Target, DUF255 domain-containing protein: MIKHLLLISVFFSFACAGHIHWYGSYSNAFKTAQKEHKPMMVLLVKKECRPCSDMIRKYFMDQPYVDLLDQKVVSVIVVSGGRASYPIELFYSTIFPTLFFVDSQNESFLTEPFYGTIDGNRLQNEIGRILSLEQ

Starting minibinder: SELEENFLKIQEYLANKIQSTYKELQEAYELYDAGKLGGEELEEIEDRIFDLLVETAEYESDAQAEIDEYEANQ

A model of the two together, with the target as the first chain:
């Protein structure tokens, strides 16, 4: 009886699909990442961007790395074309989406940016490397 | 303040919408895997999540800018 209850609990834990908690304010994400000593993931998008929505759908919903990524990395969406609410010169791109992984202590890039349609194998490999570095 | 209370209410509304849409997506994946939901219907839900994330990002950025401007003026 107790054994069956534990199995039910484990399956219930796996029934919830994970997702990324996206900050909307770059300054708040940056402050949090520095305080918690975490890298940042910065997703540069524009409004009404099918490739941007495709990237989130394919790589940041229901993936095996999403829960750990959300725990270890502070993630933020920055929107091009509006008020300059993020360092535009640092996160510059004419391709949408563009994904950046950044050291929060000095804002240096941890990988080359991911431009446009993303190679999922490259993304998963780089996430694995970044997460192992942060331990 | 009334300004901060309004920002909090809108932020809570957007967070709740995002949460309920992710739950809808989870249910939709189950229906899709069972052959009871089409791929286009699934993509519509996924596009709604993206639109909500963008709306939330713009709202948080604008709200923070207004707070910063208020604090700069005393």
């Amino acid at each position: 009886m107790i054994k069956h209850l534990l199995l039910i609990s484990v399956f219930f834990s796996f029934a919830c699909a994970g997702h990324i908690h996206w900050y909307g304010s770059y300054s708040n994400a940056f402050k949090t990442a520095q305080k918690e000593h975490k890298p940042m993931m910065v997703l540069l998008v524009k409004k009404e961007c099918r490739p941007c929505s495709d990237m989130i759908r394919k790589y940041f919903m229901d993936q095996p790395y999403v829960d750990l990524l959300d725990q270890k990395v502070v993630s933020v969406i920055v929107v091009s074309g509006g008020r300059a609410s993020y360092p535009i010169e640092l996160f510059y791109s004419t391709i949408f989406p563009t994904l950046f992984f950044v050291d929060s202590q000095n804002e240096s890039f941890l990988t080359e940016p991911f431009y446009g349609t993303i190679d999922g194998n490259r993304l998963q490999n780089e996430i694995g490397r970044i997460l192992s570095l942060e331990q | 303040s009334e300004l901060e209370e309004n920002f909090l209410k809108i932020q809570e509304y957007l967070a709740n919408k995002i949460q309920s849409t992710y739950k809808e997506l989870q249910e939709a994946y189950e229906l899709y895997d069972a052959g009871k939901l089409g791929g286009e219907e699934l993509e519509e839900i996924e596009d709604r999540i993206f639109d909500l994330l963008v709306e939330t990002a713009e709202y948080e950025s604008d709200a923070q800018a207004e707070i910063d401007e208020y604090e700069a003026n005393q």

All structures, and all verdicts on whether a swap helped, hurt or maintained binding, were computed rather than measured.

The first variant combined L53V, E60H and Q64A, and its predicted effect was strongly negative. On the binder's second helix, L53 had rested against target W22 and I77, E60 had hydrogen-bonded to the backbone of target G24 and S25, and Q64 had only grazed the surface. The variant could not be placed reliably, so no single swap could be blamed.

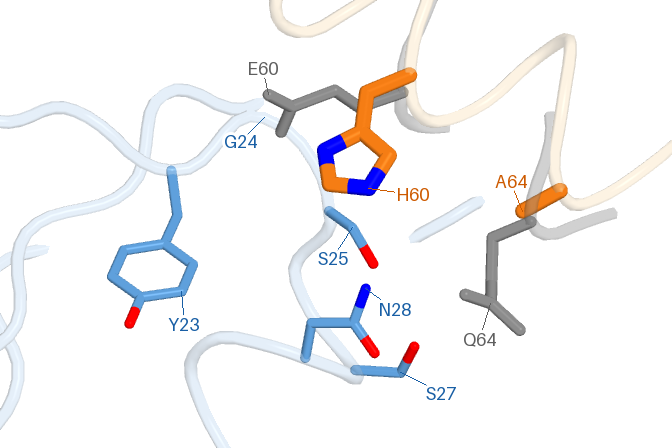
E60H and Q64A overlaid on the earlier pose near target G24, S25 and N28, with old side chains gray, new ones orange and target residues blue. Dashes in these pictures mark polar contacts in a single prediction; some don't hold up in repeat predictions, and the text doesn't count them.

L53M with E60N scored below the starting design. Methionine kept the contacts with target W22 and I77, while the shorter asparagine bonded to target G24 but no longer to S25. Reduced reach may have mattered, though neither swap was tested alone.

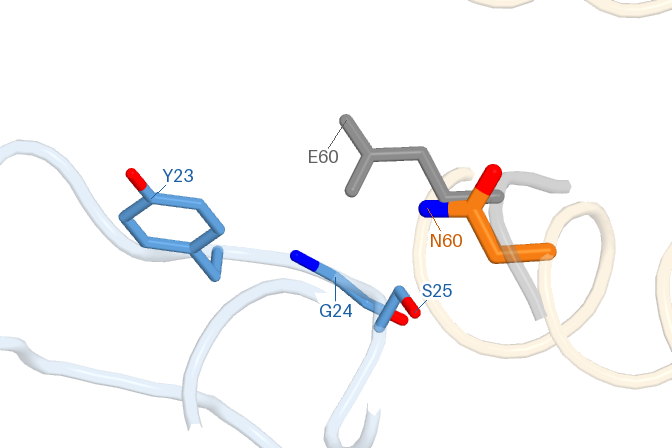
E60N beside target Y23, G24 and S25.

Q11M with F50V was predicted to improve binding and became the incumbent, the design on which further swaps were made. Position 11, on the first helix, had no stable target contact before or after. Valine gave up the phenylalanine's contacts with target V45 and C52, kept S53 and I56, and reached R57. These contacts did not readily explain the gain.

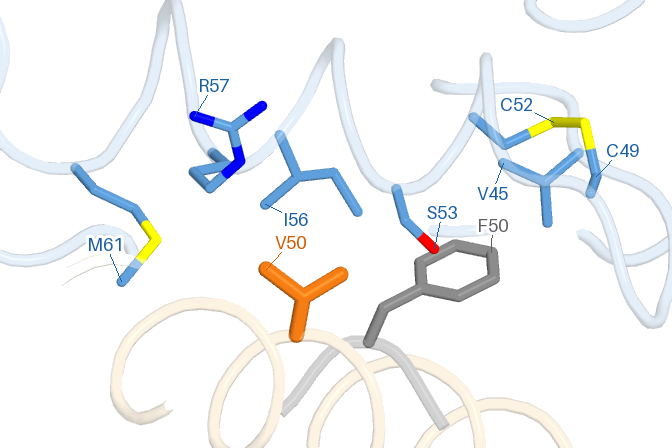
F50V among target V45, C52, S53, I56 and R57.

V50F, D62E and E71L together gave a better predicted binder, and all were carried forward. The restored ring lay across target V45, C49, C52, S53 and I56, a largely nonpolar patch suited to an aromatic side chain. Neither binder E62 nor L71 held a target contact, and the pose shifted. Since both directions at position 50 had accompanied gains, phenylalanine could not take sole credit.

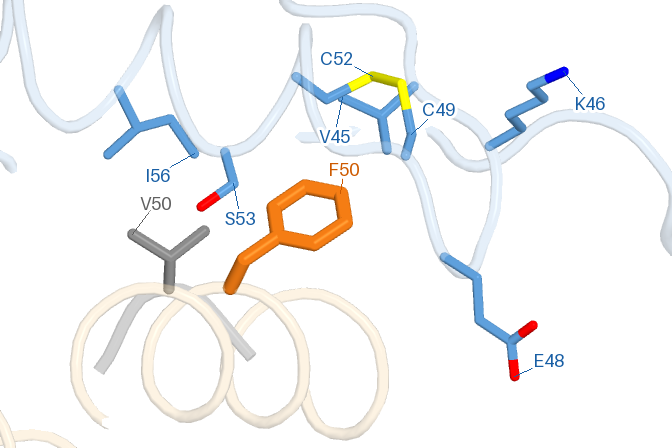
V50F among target V45, C49, C52, S53 and I56.

For E4D with E43Q, the predicted effect was negative. Binder E43, on the second helix, had formed a salt bridge with target R50, which neutral glutamine only brushed. Position 4 lost just a marginal contact with target M1, making the missing charge the likelier cause.

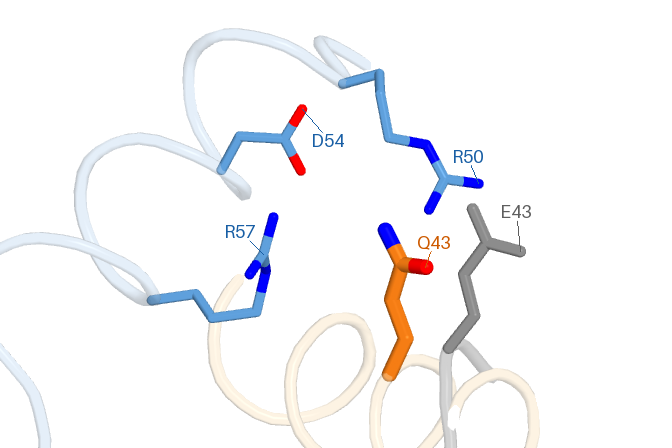
E43Q near target R50, D54 and R57.

Y22I, F50V and V54L scored far below the incumbent. On the first helix, isoleucine lost the tyrosine's packing against target H19 and M61. Valine again withdrew from target V45 and the cysteines, while binder L54 left target V79 for V45, S53, I56 and I77 in a shifted pose. Leucine apparently could not compensate by filling part of the ring's place.

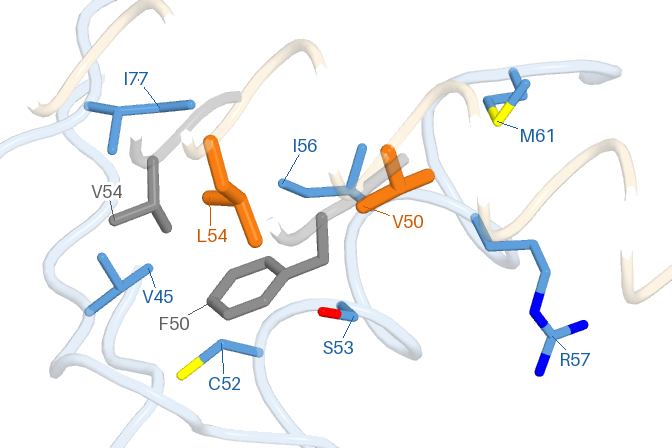
F50V and V54L near target V45, S53, I56 and I77.

A15V, A57G and E58K made a much poorer predicted binder, with no trustworthy placement. Binder A15 had touched target F12, A57 had sat against target I77, and E58 had paired with target K47. Lysine could repel K47, and glycine tends to weaken helices, but their contributions were not separated.

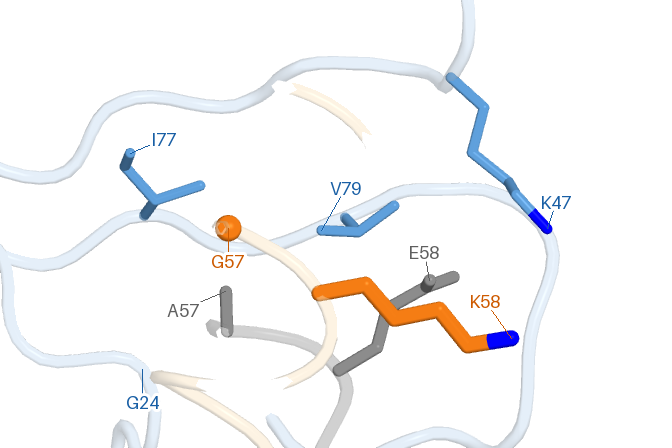
A57G and E58K overlaid on the earlier pose near target G24, K47, I77 and V79.

Y22L, D47W and S61Y were predicted to impair binding severely. Tryptophan lay against target E48, C49 and R50 but sacrificed the aspartate's salt bridge to R50. Leucine retained target H19 and lost M61, while the new tyrosine leaned on target S85. The added bulk may have been a poor exchange for a charge pair.

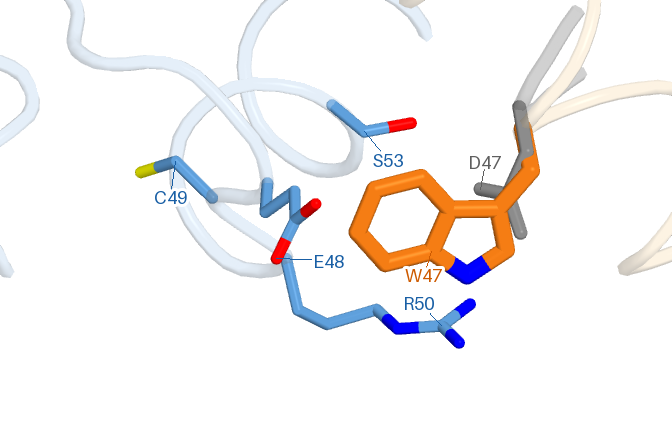
D47W beside target E48, C49, R50 and S53.

E43L alone had a strongly negative predicted effect. Both the packing and the salt bridge with target R50 vanished, and leucine found no lasting partner. Farther along the helix, binder L53 lost target I56 and binder E58 lost target V79. This suggested that an acid suited this basic edge of the target better than a hydrophobic group.

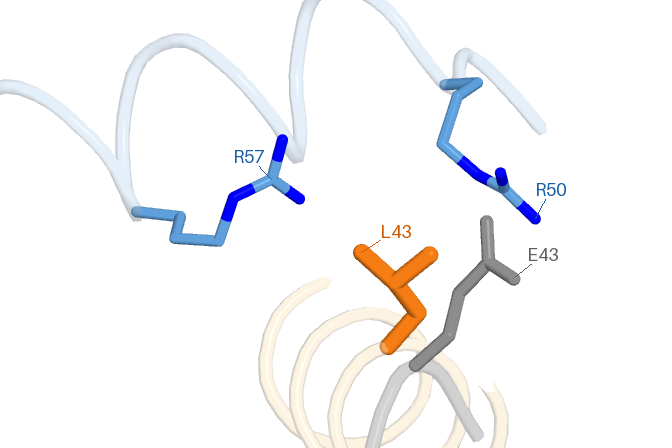
E43L near target R50 and R57.

A57S scored below the incumbent. Serine traded the alanine's packing against target I77 for contact with G24 and hydrogen bonds to the backbones of both. Elsewhere, binder F50 lost target C49. Burying a hydroxyl means stripping away its water, a cost the new bonds perhaps failed to repay.

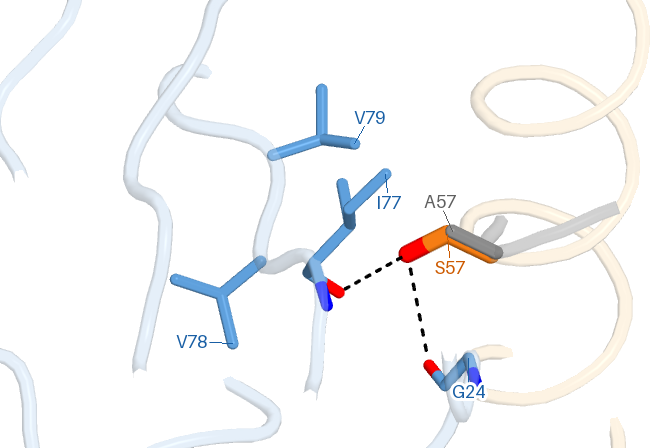
A57S beside target G24, I77 and V79.

Y22Q had a positive predicted effect and became the incumbent. The tyrosine had packed against target H19 and M61, whereas glutamine made no persistent contact. The binder shifted, bringing its Y29 onto target C16 and H19 and its I18 onto target F11, while contacts with target S25 were lost. The benefit was probably indirect, through reseating of the first helix. Removing the ring was no guarantee, as the earlier combinations containing Y22I and Y22L had shown.

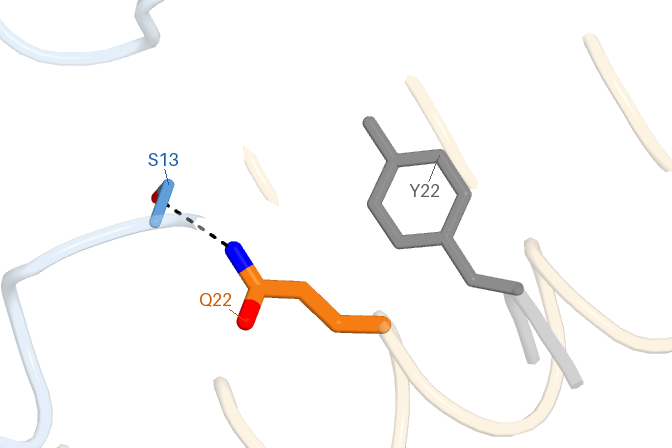
Y22Q near target S13, with the old binder overlaid on the new pose.

E43L with D47E was a poorer predicted binder. Leucine settled against target R50, which the incumbent's E43 had only skimmed, but glutamate at 47 lost the aspartate's salt bridge to target R50 and hydrogen bond to S53. The pose also moved, undoing the new contacts of binder I18 and Y29.

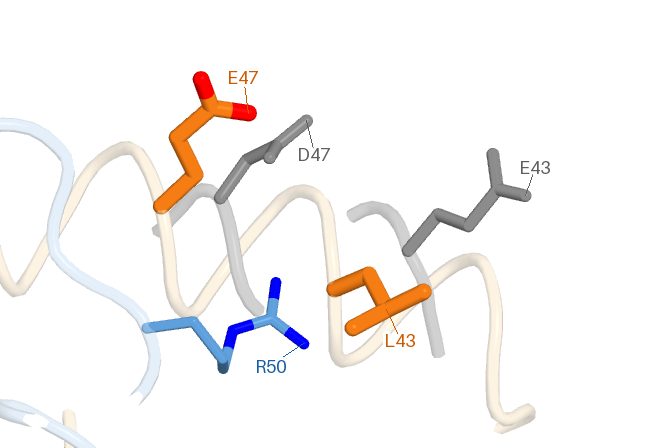
D47E and E43L near target R50, with the old binder overlaid on the new pose.

L31E with D47E scored about level with the incumbent and was not kept. Binder position 31 stayed off the target, and E47 made only glancing contact with target R50 and S53. The aspartate's polar bonds therefore seemed dispensable here.

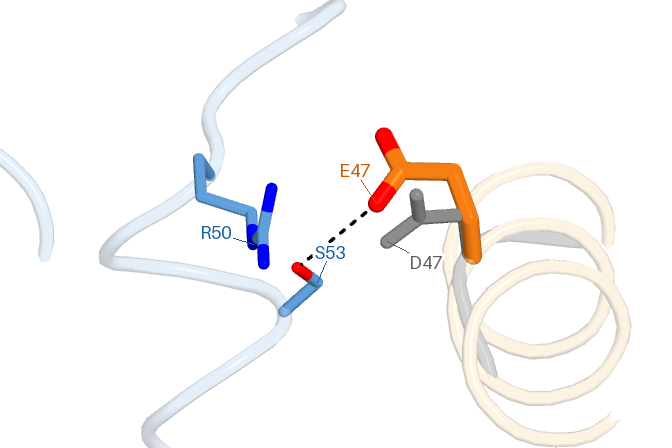
D47E near target R50 and S53.

F50R with V54I was predicted to impair binding greatly, and no dependable pose emerged. Binder F50 had covered the patch around target V45, C52 and I56, with V54 against target V79. Putting a charge on that nonpolar patch, near target R50 and R57, was the more plausible problem, although isoleucine may have contributed.

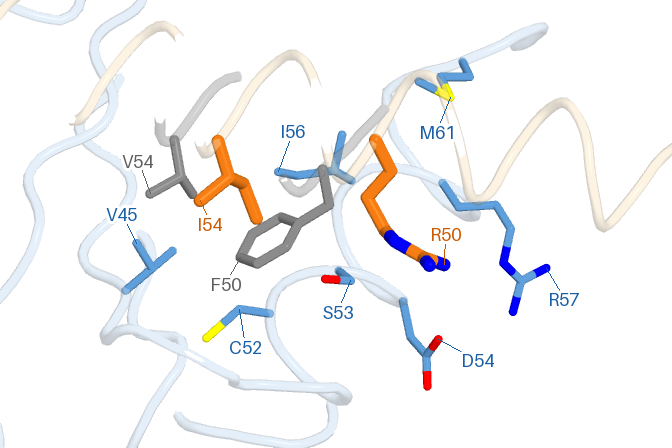
F50R and V54I near target V45, C52, I56 and R57.

D47E alone left predicted binding essentially unchanged, so the incumbent stayed. Glutamate kept the salt bridge to target R50 without the hydrogen bond to S53. Either acid appeared acceptable, which pointed to E43L as the liability in the earlier pair.

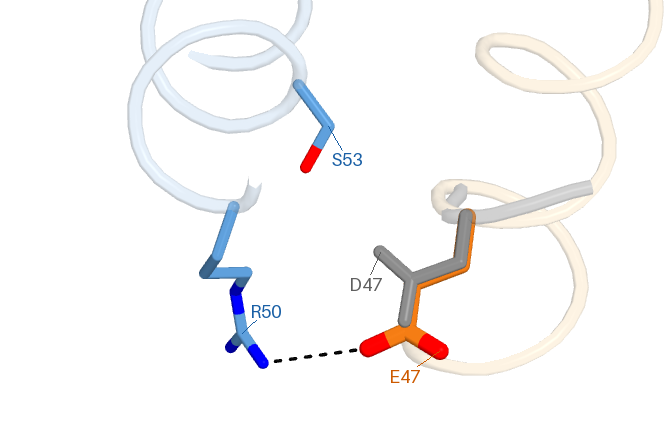
D47E beside target R50 and S53.

E43L, now tested alone with Q22 present, scored below the incumbent. Leucine made closer contact with target R50 than glutamate had, but the binder moved, its I18 losing target F11 and its Y29 losing target C16 and H19. With no salt bridge to lose this time, the result suggested that E43 also helped through longer-range attraction or by favoring the pose.

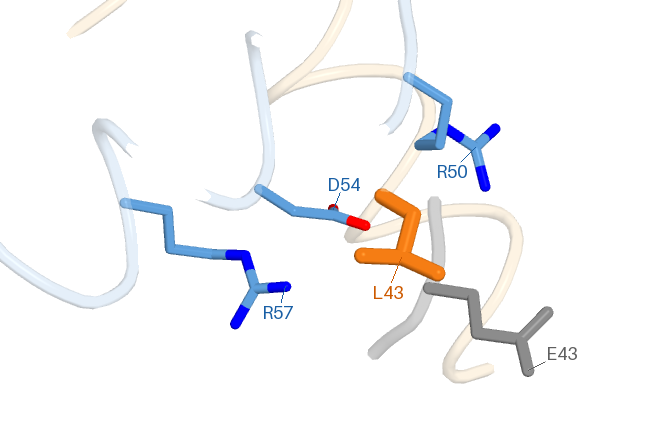
E43L near target R50, D54 and R57.

D33V with S61Y gave a much poorer predicted binder. On the first helix, D33 had hydrogen-bonded to and rested against target H19, whereas valine held no lasting contact. On the second, tyrosine replaced the serine's hydrogen bond to target S85 with packing against target R83 and S85. Binder Y29, Y32 and A57 also lost their packing against target C16, D62 and I77, respectively. Both variants containing S61Y had fallen far, hinting that the ring was too bulky there, but neither isolated it.

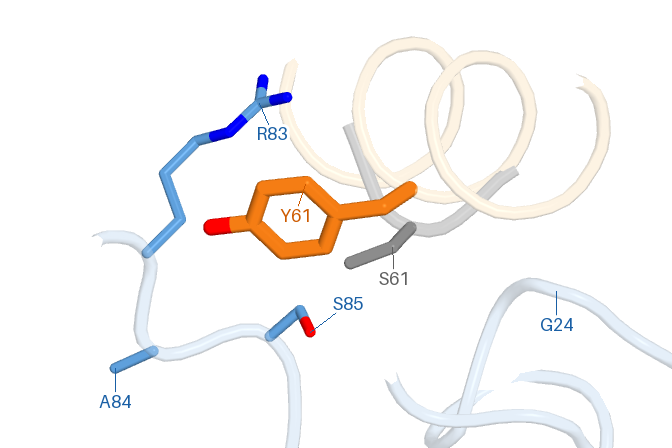
S61Y near target G24, R83, A84 and S85.

The best design overall was the Y22Q variant, which also carried Q11M, D62E and E71L and was a far better predicted binder than the start: SELEENFLKIMEYLANKIQSTQKELQEAYELYDAGKLGGEELEEIEDRIFDLLVETAEYESEAQAEIDEYLANQ

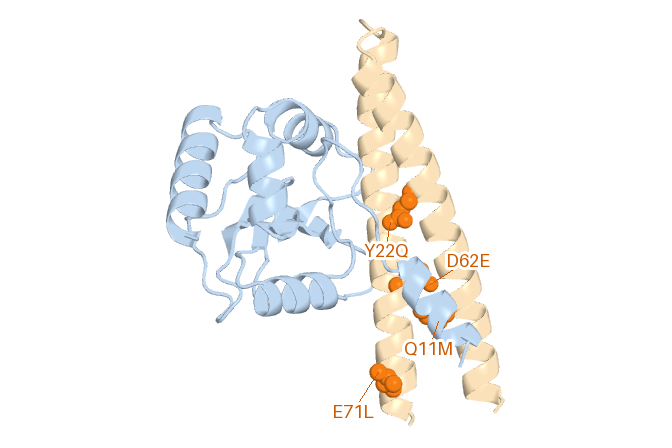
The final complex, with the target pale blue, the binder pale orange and side chains that differ from the start as orange spheres.

The predictions favored a nonpolar center on the binder's second helix: F50 over target V45, C49, C52 and I56, L53 against target W22, I56 and I77, V54 on target V79, and a small A57 against target I77. Valine at 50 was tolerated in one setting. Acids surrounded this center, with E46 pairing with target R57, D47 with target R50, E58 with target K47, and E66 and E69 with target R83, though several of these were never varied. Glutamate was preferred at 43, either acid served at 47, and E60 reached the backbone of target G24.

On the first helix, the predictions favored glutamine over tyrosine at 22, in a pose with binder M11 and I18 on target F11 and binder Y29, Y32 and D33 around target H19, M61 and D62. The clearest swaps to avoid were E43L and A57S, each unfavorable alone. Positive charge at binder position 50 or 58, glycine at 57, bulky aromatics at 47 or 61, and replacements of D33, L53 and E60 also looked unfavorable, but were tested only in combinations.